User: The target is a plasmid stabilization system protein from Bacteroidota, and the binder is a nanobody.

Target sequence: MKITWTREAQEQYGKILEYLELHWSIKEIESFIFKTESVLQAIQNNPYLYVKSTKQKNICKALITKHNSMFYLVNLKEKEIILLSFWDNRQDPEKCPY

Starting nanobody: QVQLVESGGGLVQPGRSLRLSCAASGYTFDPYLMAWYRQAPGKQRELVASISLGGHTAYADSVKGRFTISRDNGKNTVYLQMNSLKPEDTAVYYCNVLPGDYWGQGTQVTVSS

Structure prediction before any mutation:
Amino acid sequence: MKITWTREAQEQYGKILEYLELHWSIKEIESFIFKTESVLQAIQNNPYLYVKSTKQKNICKALITKHNSMFYLVNLKEKEIILLSFWDNRQDPEKCPY
Amino acid sequence: QVQLVESGGGLVQPGRSLRLSCAASGYTFDPYLMAWYRQAPGKQRELVASISLGGHTAYADSVKGRFTISRDNGKNTVYLQMNSLKPEDTAVYYCNVLPGDYWGQGTQVTVSS
């Protein structure tokens, strides 16, 4: 299945990388990139590998790191996975849009 | 179609400099992160330097102070200025852009007496 990035997901991914650049080392940046790419490969092979969101059908939540999750939509008709957002798990769950 | 083309590799003596370039084309959006990786024979590929769209940079400890990454957002081109080259810098250097999983073919850098 193909991976499609929404503008929101691109911006949130970029903000995580900027945070890591400012406060951590290149090793943390590399680890985050690697973990993200590993999750993307896994969901391309098994789109429903991760748990579904409690708020919306066809939206799944993948754990990237202890602190960061990624929400994605499975579109079986178009054979497409749409990346919706990255979420910091330390935030108020009531504010999670998914 | 997304294409990445690296250039600037070669054989140089220790202490000399090289400048690598990578042009990205076919993107429908600006690459948020542009990066240089390297892979020496028998070793895992490692991230050497990265630069964000906003100009923030990060470097591997082994190259900090010697290598400088820069980008020209108007040309979607990333550069790696490599000064004070050491034999340990010998590797194939790959350009990578994010988001997406796009890689160049690599350019060989050899530092030898």

What is the site like?

Advisor: It is mostly helical. The target offers acidic E11, E18, E21, E30 and E37, basic R7, polar Q10, and nonpolar surface from Y13, L17, L22, I26, I29 and I33, plus W5 on a strand. The starting nanobody has no reliable placement on the target. Numbering runs sequentially along each chain, without an antibody scheme. All structures and binding effects here are computed predictions, not laboratory measurements.

User: What does G55R/L98V do to the nanobody?

Advisor: It ranks higher than the start and becomes the working design. A defined pose emerges, with V98 in CDR3 against target Y13 and L17, plausible partners for a compact hydrophobic side chain. R55 in CDR2 makes no lasting contact, though either replacement could contribute.

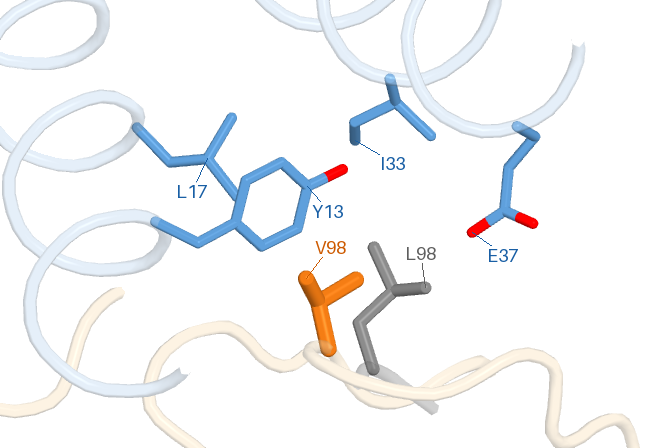
L98V beside target Y13, L17, I33 and E37, with the old side chain gray, the new one orange and target residues blue. The close-ups each come from a single predicted structure, whose polar contacts are dashed; the text counts only contacts that most of the models share.

User: What about P31F/L53I?

Advisor: This is a predicted gain, and both replacements carry forward. In CDR1, F31 lies against target R7, Q10 and E11, which proline does not engage; its ring may cover their carbon-rich stems. I53, like the leucine, stays out of contact. Binder F29 gains target W5, and binder D30 gains a salt bridge to R7 and a backbone hydrogen bond to Q10. Meanwhile, binder Y32 leaves target E11 and G14, and V98 leaves L17.

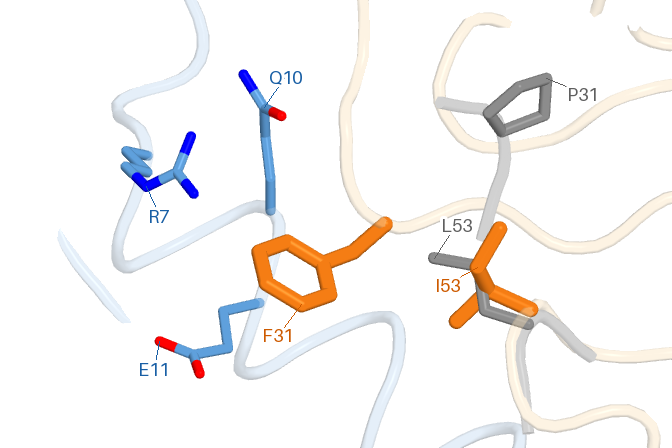
P31F/L53I near target R7, Q10 and E11, with the old binder laid onto the new pose.

User: How does I51F/H56Y fare?

Advisor: It ranks far lower, with no reliable pose. In the working design's CDR2, I51 makes a backbone hydrogen bond to target E21, and H56 rests against E18, E21 and L22. Larger rings may disturb that fit.

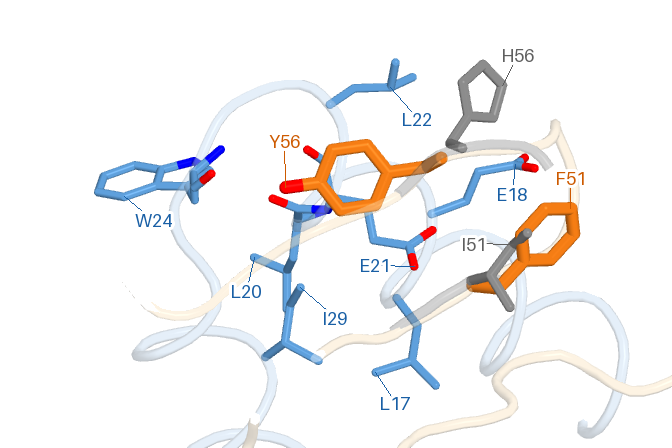
I51F/H56Y overlaid on the earlier pose, near target E18, E21 and L22.

User: And T57F/A58R?

Advisor: A large predicted loss follows. Binder T57 only grazes target E21, while A58 nestles against E21 and I26. The mutant cannot be placed with confidence, perhaps because arginine needs more room than alanine.

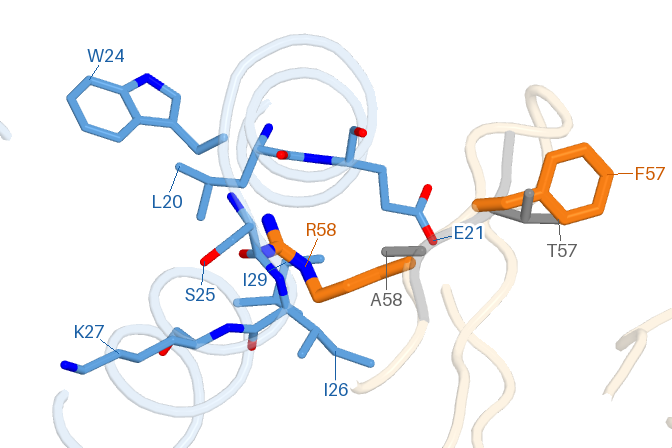
T57F/A58R on the earlier pose, near target E21 and I26.

User: What happens with F29I/T57K?

Advisor: It is predicted to impair binding severely, leaving no dependable pose. The ring of binder F29 meets target W5 and Q10, a flat contact that isoleucine may not reproduce. Lysine at binder position 57, near acidic target E21, does not rescue the mutant.

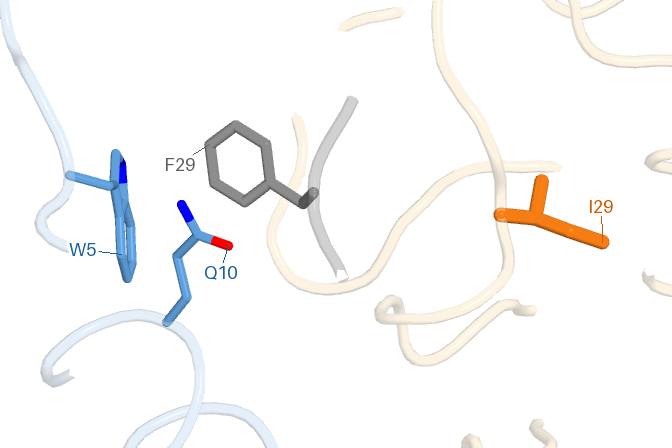
F29I on the earlier pose, beside target W5 and Q10.

User: How does S50K/I51N compare?

Advisor: It is computed to be highly unfavorable. Both original residues hydrogen-bond to target E21, I51 through the backbone, and the mutant has no settled placement. Lysine complements glutamate's charge but may be too long to substitute for serine here.

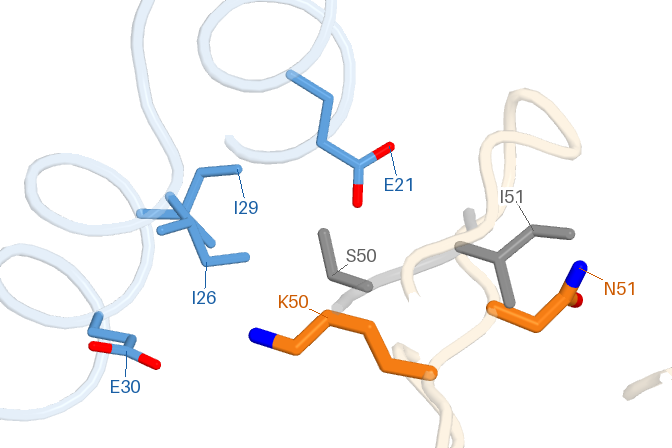
S50K/I51N with target E21, I26, I29 and E30.

User: What comes of D30Q/Y59G/D101N?

Advisor: The modelled interaction gets stronger, making this the working design. Binder Q30 trades the salt bridge with target R7 for a hydrogen bond and keeps the backbone bond to Q10. G59 grazes target I26, as tyrosine does. In CDR3, N101 sits more fully against target E37, possibly because removing aspartate's charge relieves repulsion. The individual contributions cannot be separated.

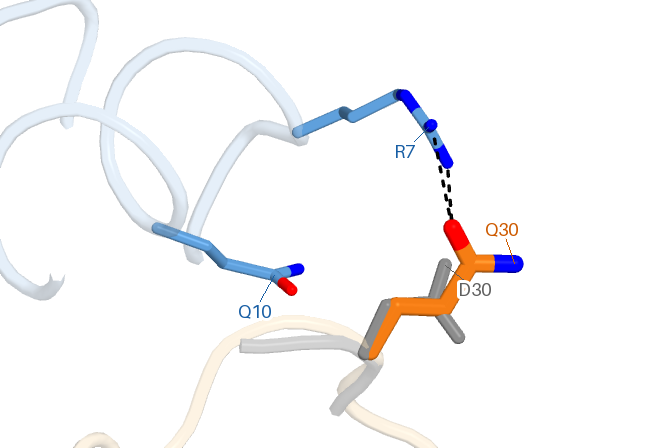
D30Q with target R7 and Q10.

User: And S52R/G54N/A58V?

Advisor: This mutant ranks much lower and lacks a trustworthy pose. Binder S52 holds target E21 through backbone and side-chain hydrogen bonds, G54 skims E18, and A58 meets E21 and I26. All three replacements add bulk, which may crowd CDR2.

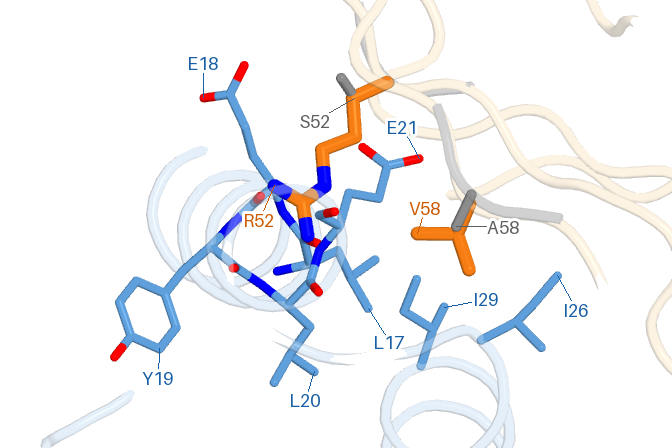
S52R/A58V on the earlier pose, near target E18, E21 and I26.

User: What does F29L/L33T/A58P do?

Advisor: The modelled interaction gets much weaker. In a shifted pose, binder L29 keeps target W5 but exchanges Q10 for E37 and L40. T33 loses leucine's hydrophobic contact with target L17, and P58 loses alanine's contacts with E21 and I26. Binder H56 also leaves its partners, suggesting that the new contacts cannot offset a disengaging CDR2.

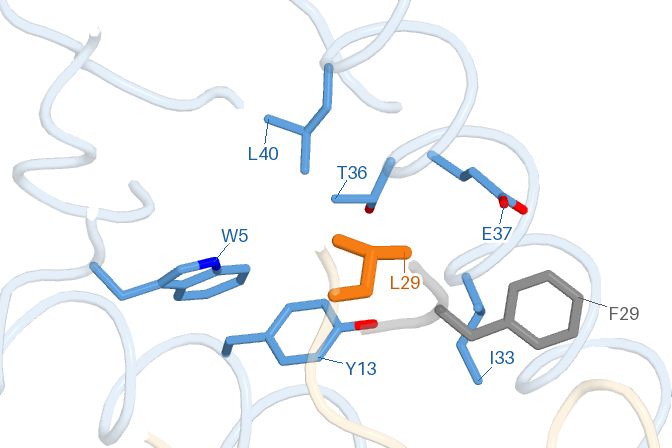
F29L near target W5, E37 and L40, with the old binder laid onto the new pose.

User: How about S52N/H56Y/A58K?

Advisor: It brings a large predicted loss, and the pose is different. Binder N52 bonds to the backbone of target G14 instead of E21. Y56 lies against target G14, K15 and E18, without histidine's hydrogen bond to E18, and K58 merely brushes E21. Giving up the grip around E21 probably matters.

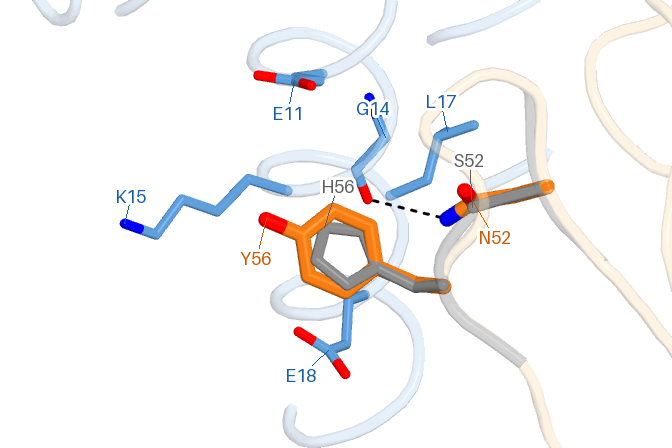
S52N/H56Y near target G14, K15 and E18, with the old binder laid onto the new pose.

User: What is the result of F31P/H56R?

Advisor: Binding is predicted to be greatly impaired. Restoring proline removes the F31 contacts with target R7, Q10 and E11, while R56 bonds to the backbone of target E21 and W24 instead of to E18. The pose shifts, and binder Q30 and L33 lose their contacts. New ones, from binder Y32 to target L17 and binder S50 to target E30, apparently do not compensate.

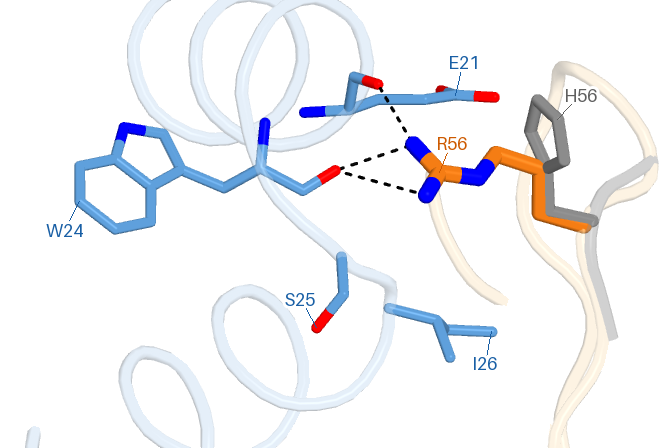
H56R near target E21 and W24, with the old binder laid onto the new pose.

User: And F31Y/P99G?

Advisor: The pair ranks far lower, with its placement uncertain. Binder P99 fits against target W5, Q10 and Y13, so glycine removes a ring suited to aromatic neighbors and may loosen CDR3. Tyrosine adds only a hydroxyl to binder F31, and its own effect is unknown.

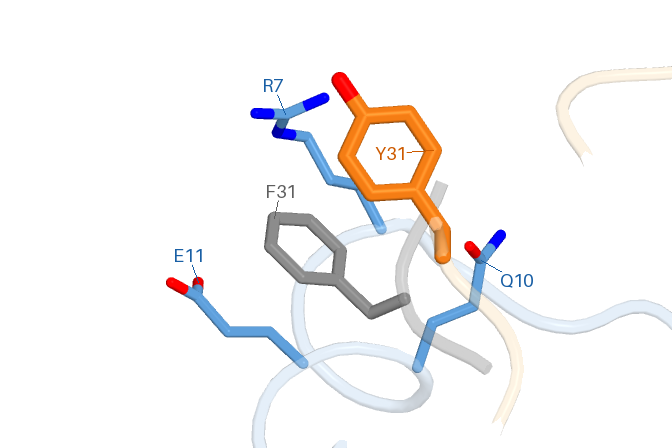
F31Y on the earlier pose, beside target R7, Q10 and E11.

User: How does F29T/F31K/N101G do?

Advisor: It is computed to be strongly unfavorable, and no clear pose remains. It strips away both CDR1 rings covering target W5, R7, Q10 and E11, along with the side chain meeting E37. Lost contact surface is a likely cause.

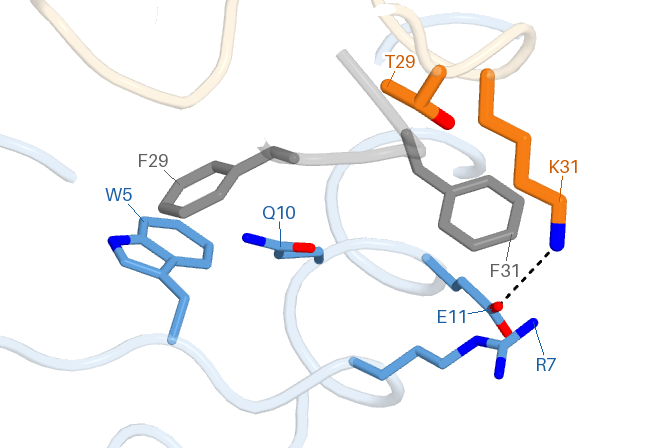
F29T/F31K with target W5, R7, Q10 and E11.

User: What about G54V/H56L?

Advisor: The predicted loss is large, with no credible placement. Leucine cannot make the side-chain hydrogen bond from binder H56 to target E18, and valine adds bulk where binder G54 passes that same glutamate. Either could unsettle the loop.

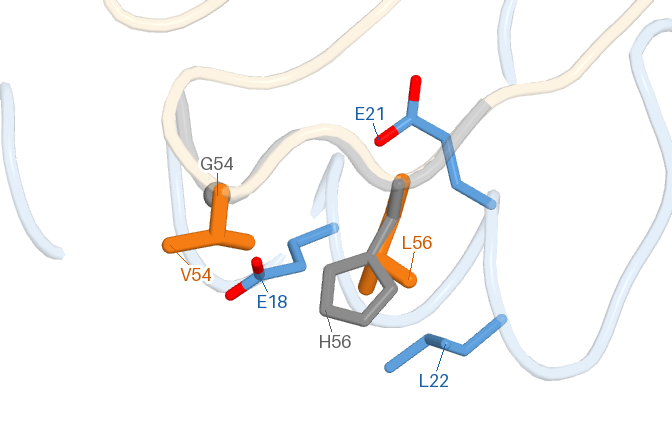
G54V/H56L on the earlier pose, near target E18, E21 and L22.

User: Where does F31I/P99S/N101L rank?

Advisor: Far lower than the working design, and its pose is unresolved. The binder gives up the F31 and P99 rings, which both touch target Q10. Leucine also seems a poorer neighbor than asparagine for charged target E37.

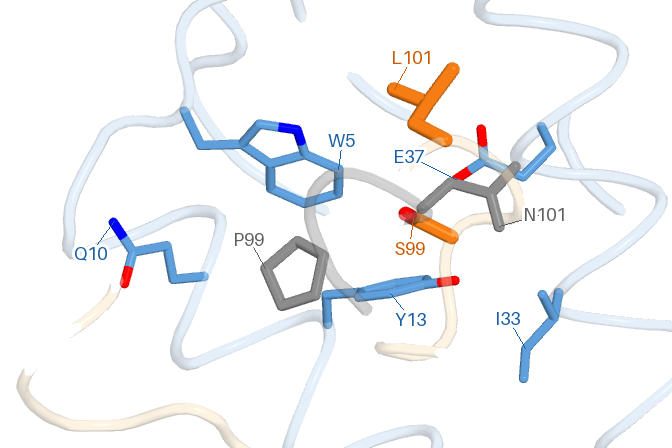
P99S/N101L on the earlier pose, near target W5, Y13 and E37.

User: What follows from A58Y/G59F?

Advisor: The modelled interaction becomes far weaker, without a reliable pose. Two rings replace small residues near target I26. Earlier designs accommodate tyrosine at binder position 59, so crowding at 58 is the likelier explanation.

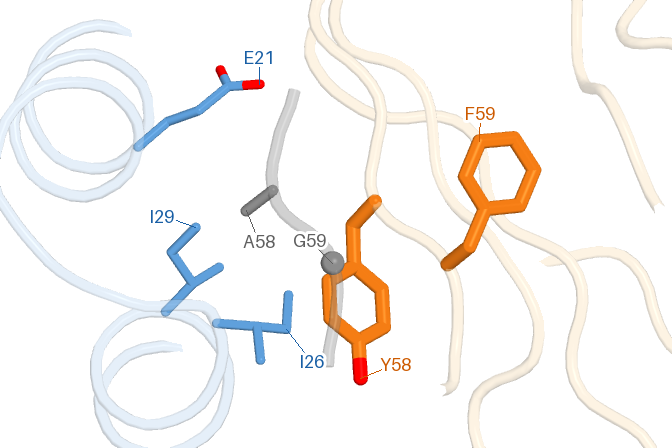
A58Y/G59F with target E21, I26 and I29.

User: And F31Y/H56K/G100L?

Advisor: It is predicted to impair binding sharply, and no pose is convincing. Despite its charge, lysine may not match the fit of binder H56 among target E18, E21 and L22. The mutant also enlarges F31 and G100, the latter skimming target W5, so the cause is unclear.

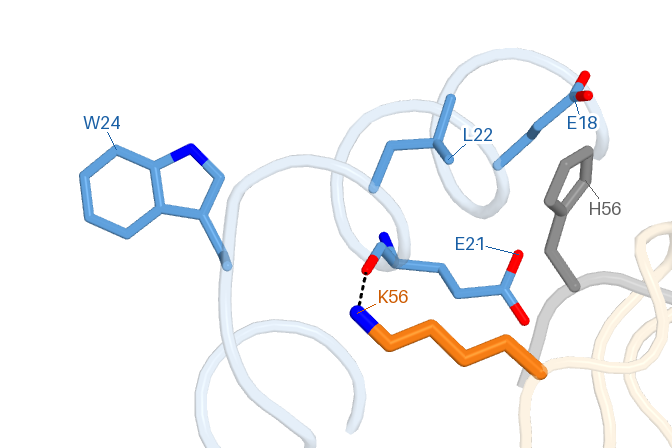
H56K with target E18, E21, L22 and W24.

User: How does S50G/G54L/G59F fare?

Advisor: This is a large predicted loss, with no dependable placement. Binder S50 gives up the hydroxyl that bonds to target E21, while bulky residues replace glycines near target E18 and I26. Both the missing bond and an altered loop shape could contribute.

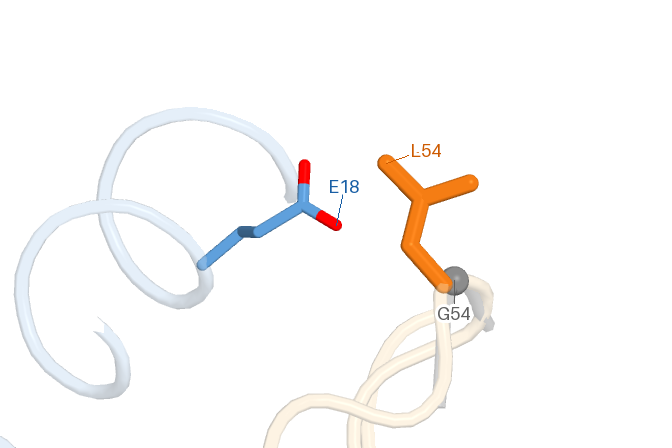
G54L on the earlier pose, beside target E18.

User: What does S52G/G100V/N101S do?

Advisor: It ranks much lower. Binder G52 keeps the backbone bond to target E21 but lacks serine's side-chain bond. V100 loses the light touch on target W5, and S101 only brushes E37. Binder Y32 gains target Q10, E11 and G14, but F29 loses W5, Q30 its bond to Q10, and F31 its contact with R7. The effects seem to spread into CDR1.

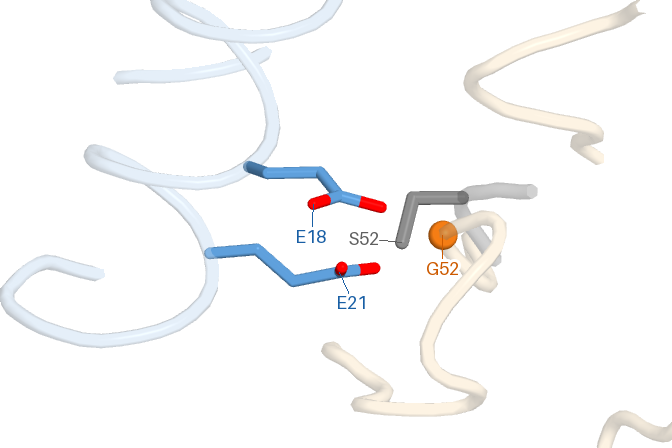
S52G with target E18 and E21.

User: Which design is best overall?

Advisor: The working design carrying D30Q/P31F/L53I/G55R/Y59G/L98V/D101N. It ranks far higher than the start and has a confidently predicted interface.

Its sequence: QVQLVESGGGLVQPGRSLRLSCAASGYTFQFYLMAWYRQAPGKQRELVASISIGRHTAGADSVKGRFTISRDNGKNTVYLQMNSLKPEDTAVYYCNVVPGNYWGQGTQVTVSS

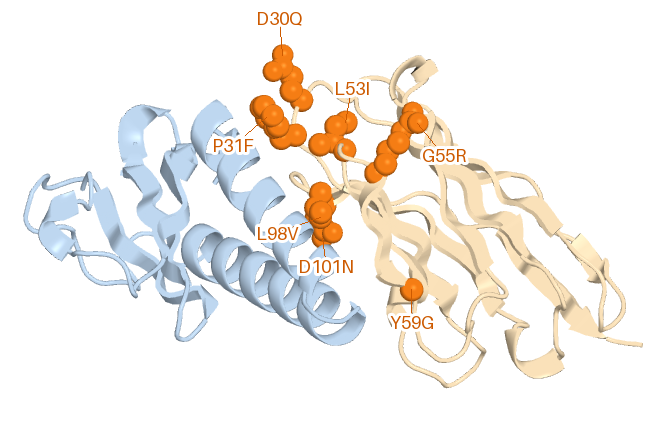
The whole final complex, with the target pale blue, the binder pale orange and side chains that differ from the start as orange spheres.

User: What does this target want from a binder?

Advisor: The predictions favor rings and compact hydrophobic groups around target W5, Q10 and Y13. In CDR1, F29 covers W5 and Q10, and F31 covers R7, Q10 and E11, with Q30 hydrogen-bonding to R7 and Q10. In CDR3, P99 meets W5, Q10 and Y13, V98 meets Y13 and I33, and neutral N101 lies against E37. Binder L33 covers target L17, while framework L47, never varied, contacts I26, I29 and E30.

Around target E18 and E21, the predictions favor a closely fitted CDR2: small hydrogen-bonding serines at 50 and 52, histidine at 56 and alanine at 58. They disfavor mutants that put bulk or long positive side chains at these positions, despite the acidic surface, and mutants that remove the rings at binder 29, 31 or 99. Because every mutant combines replacements, these preferences are inferred from the overall pattern.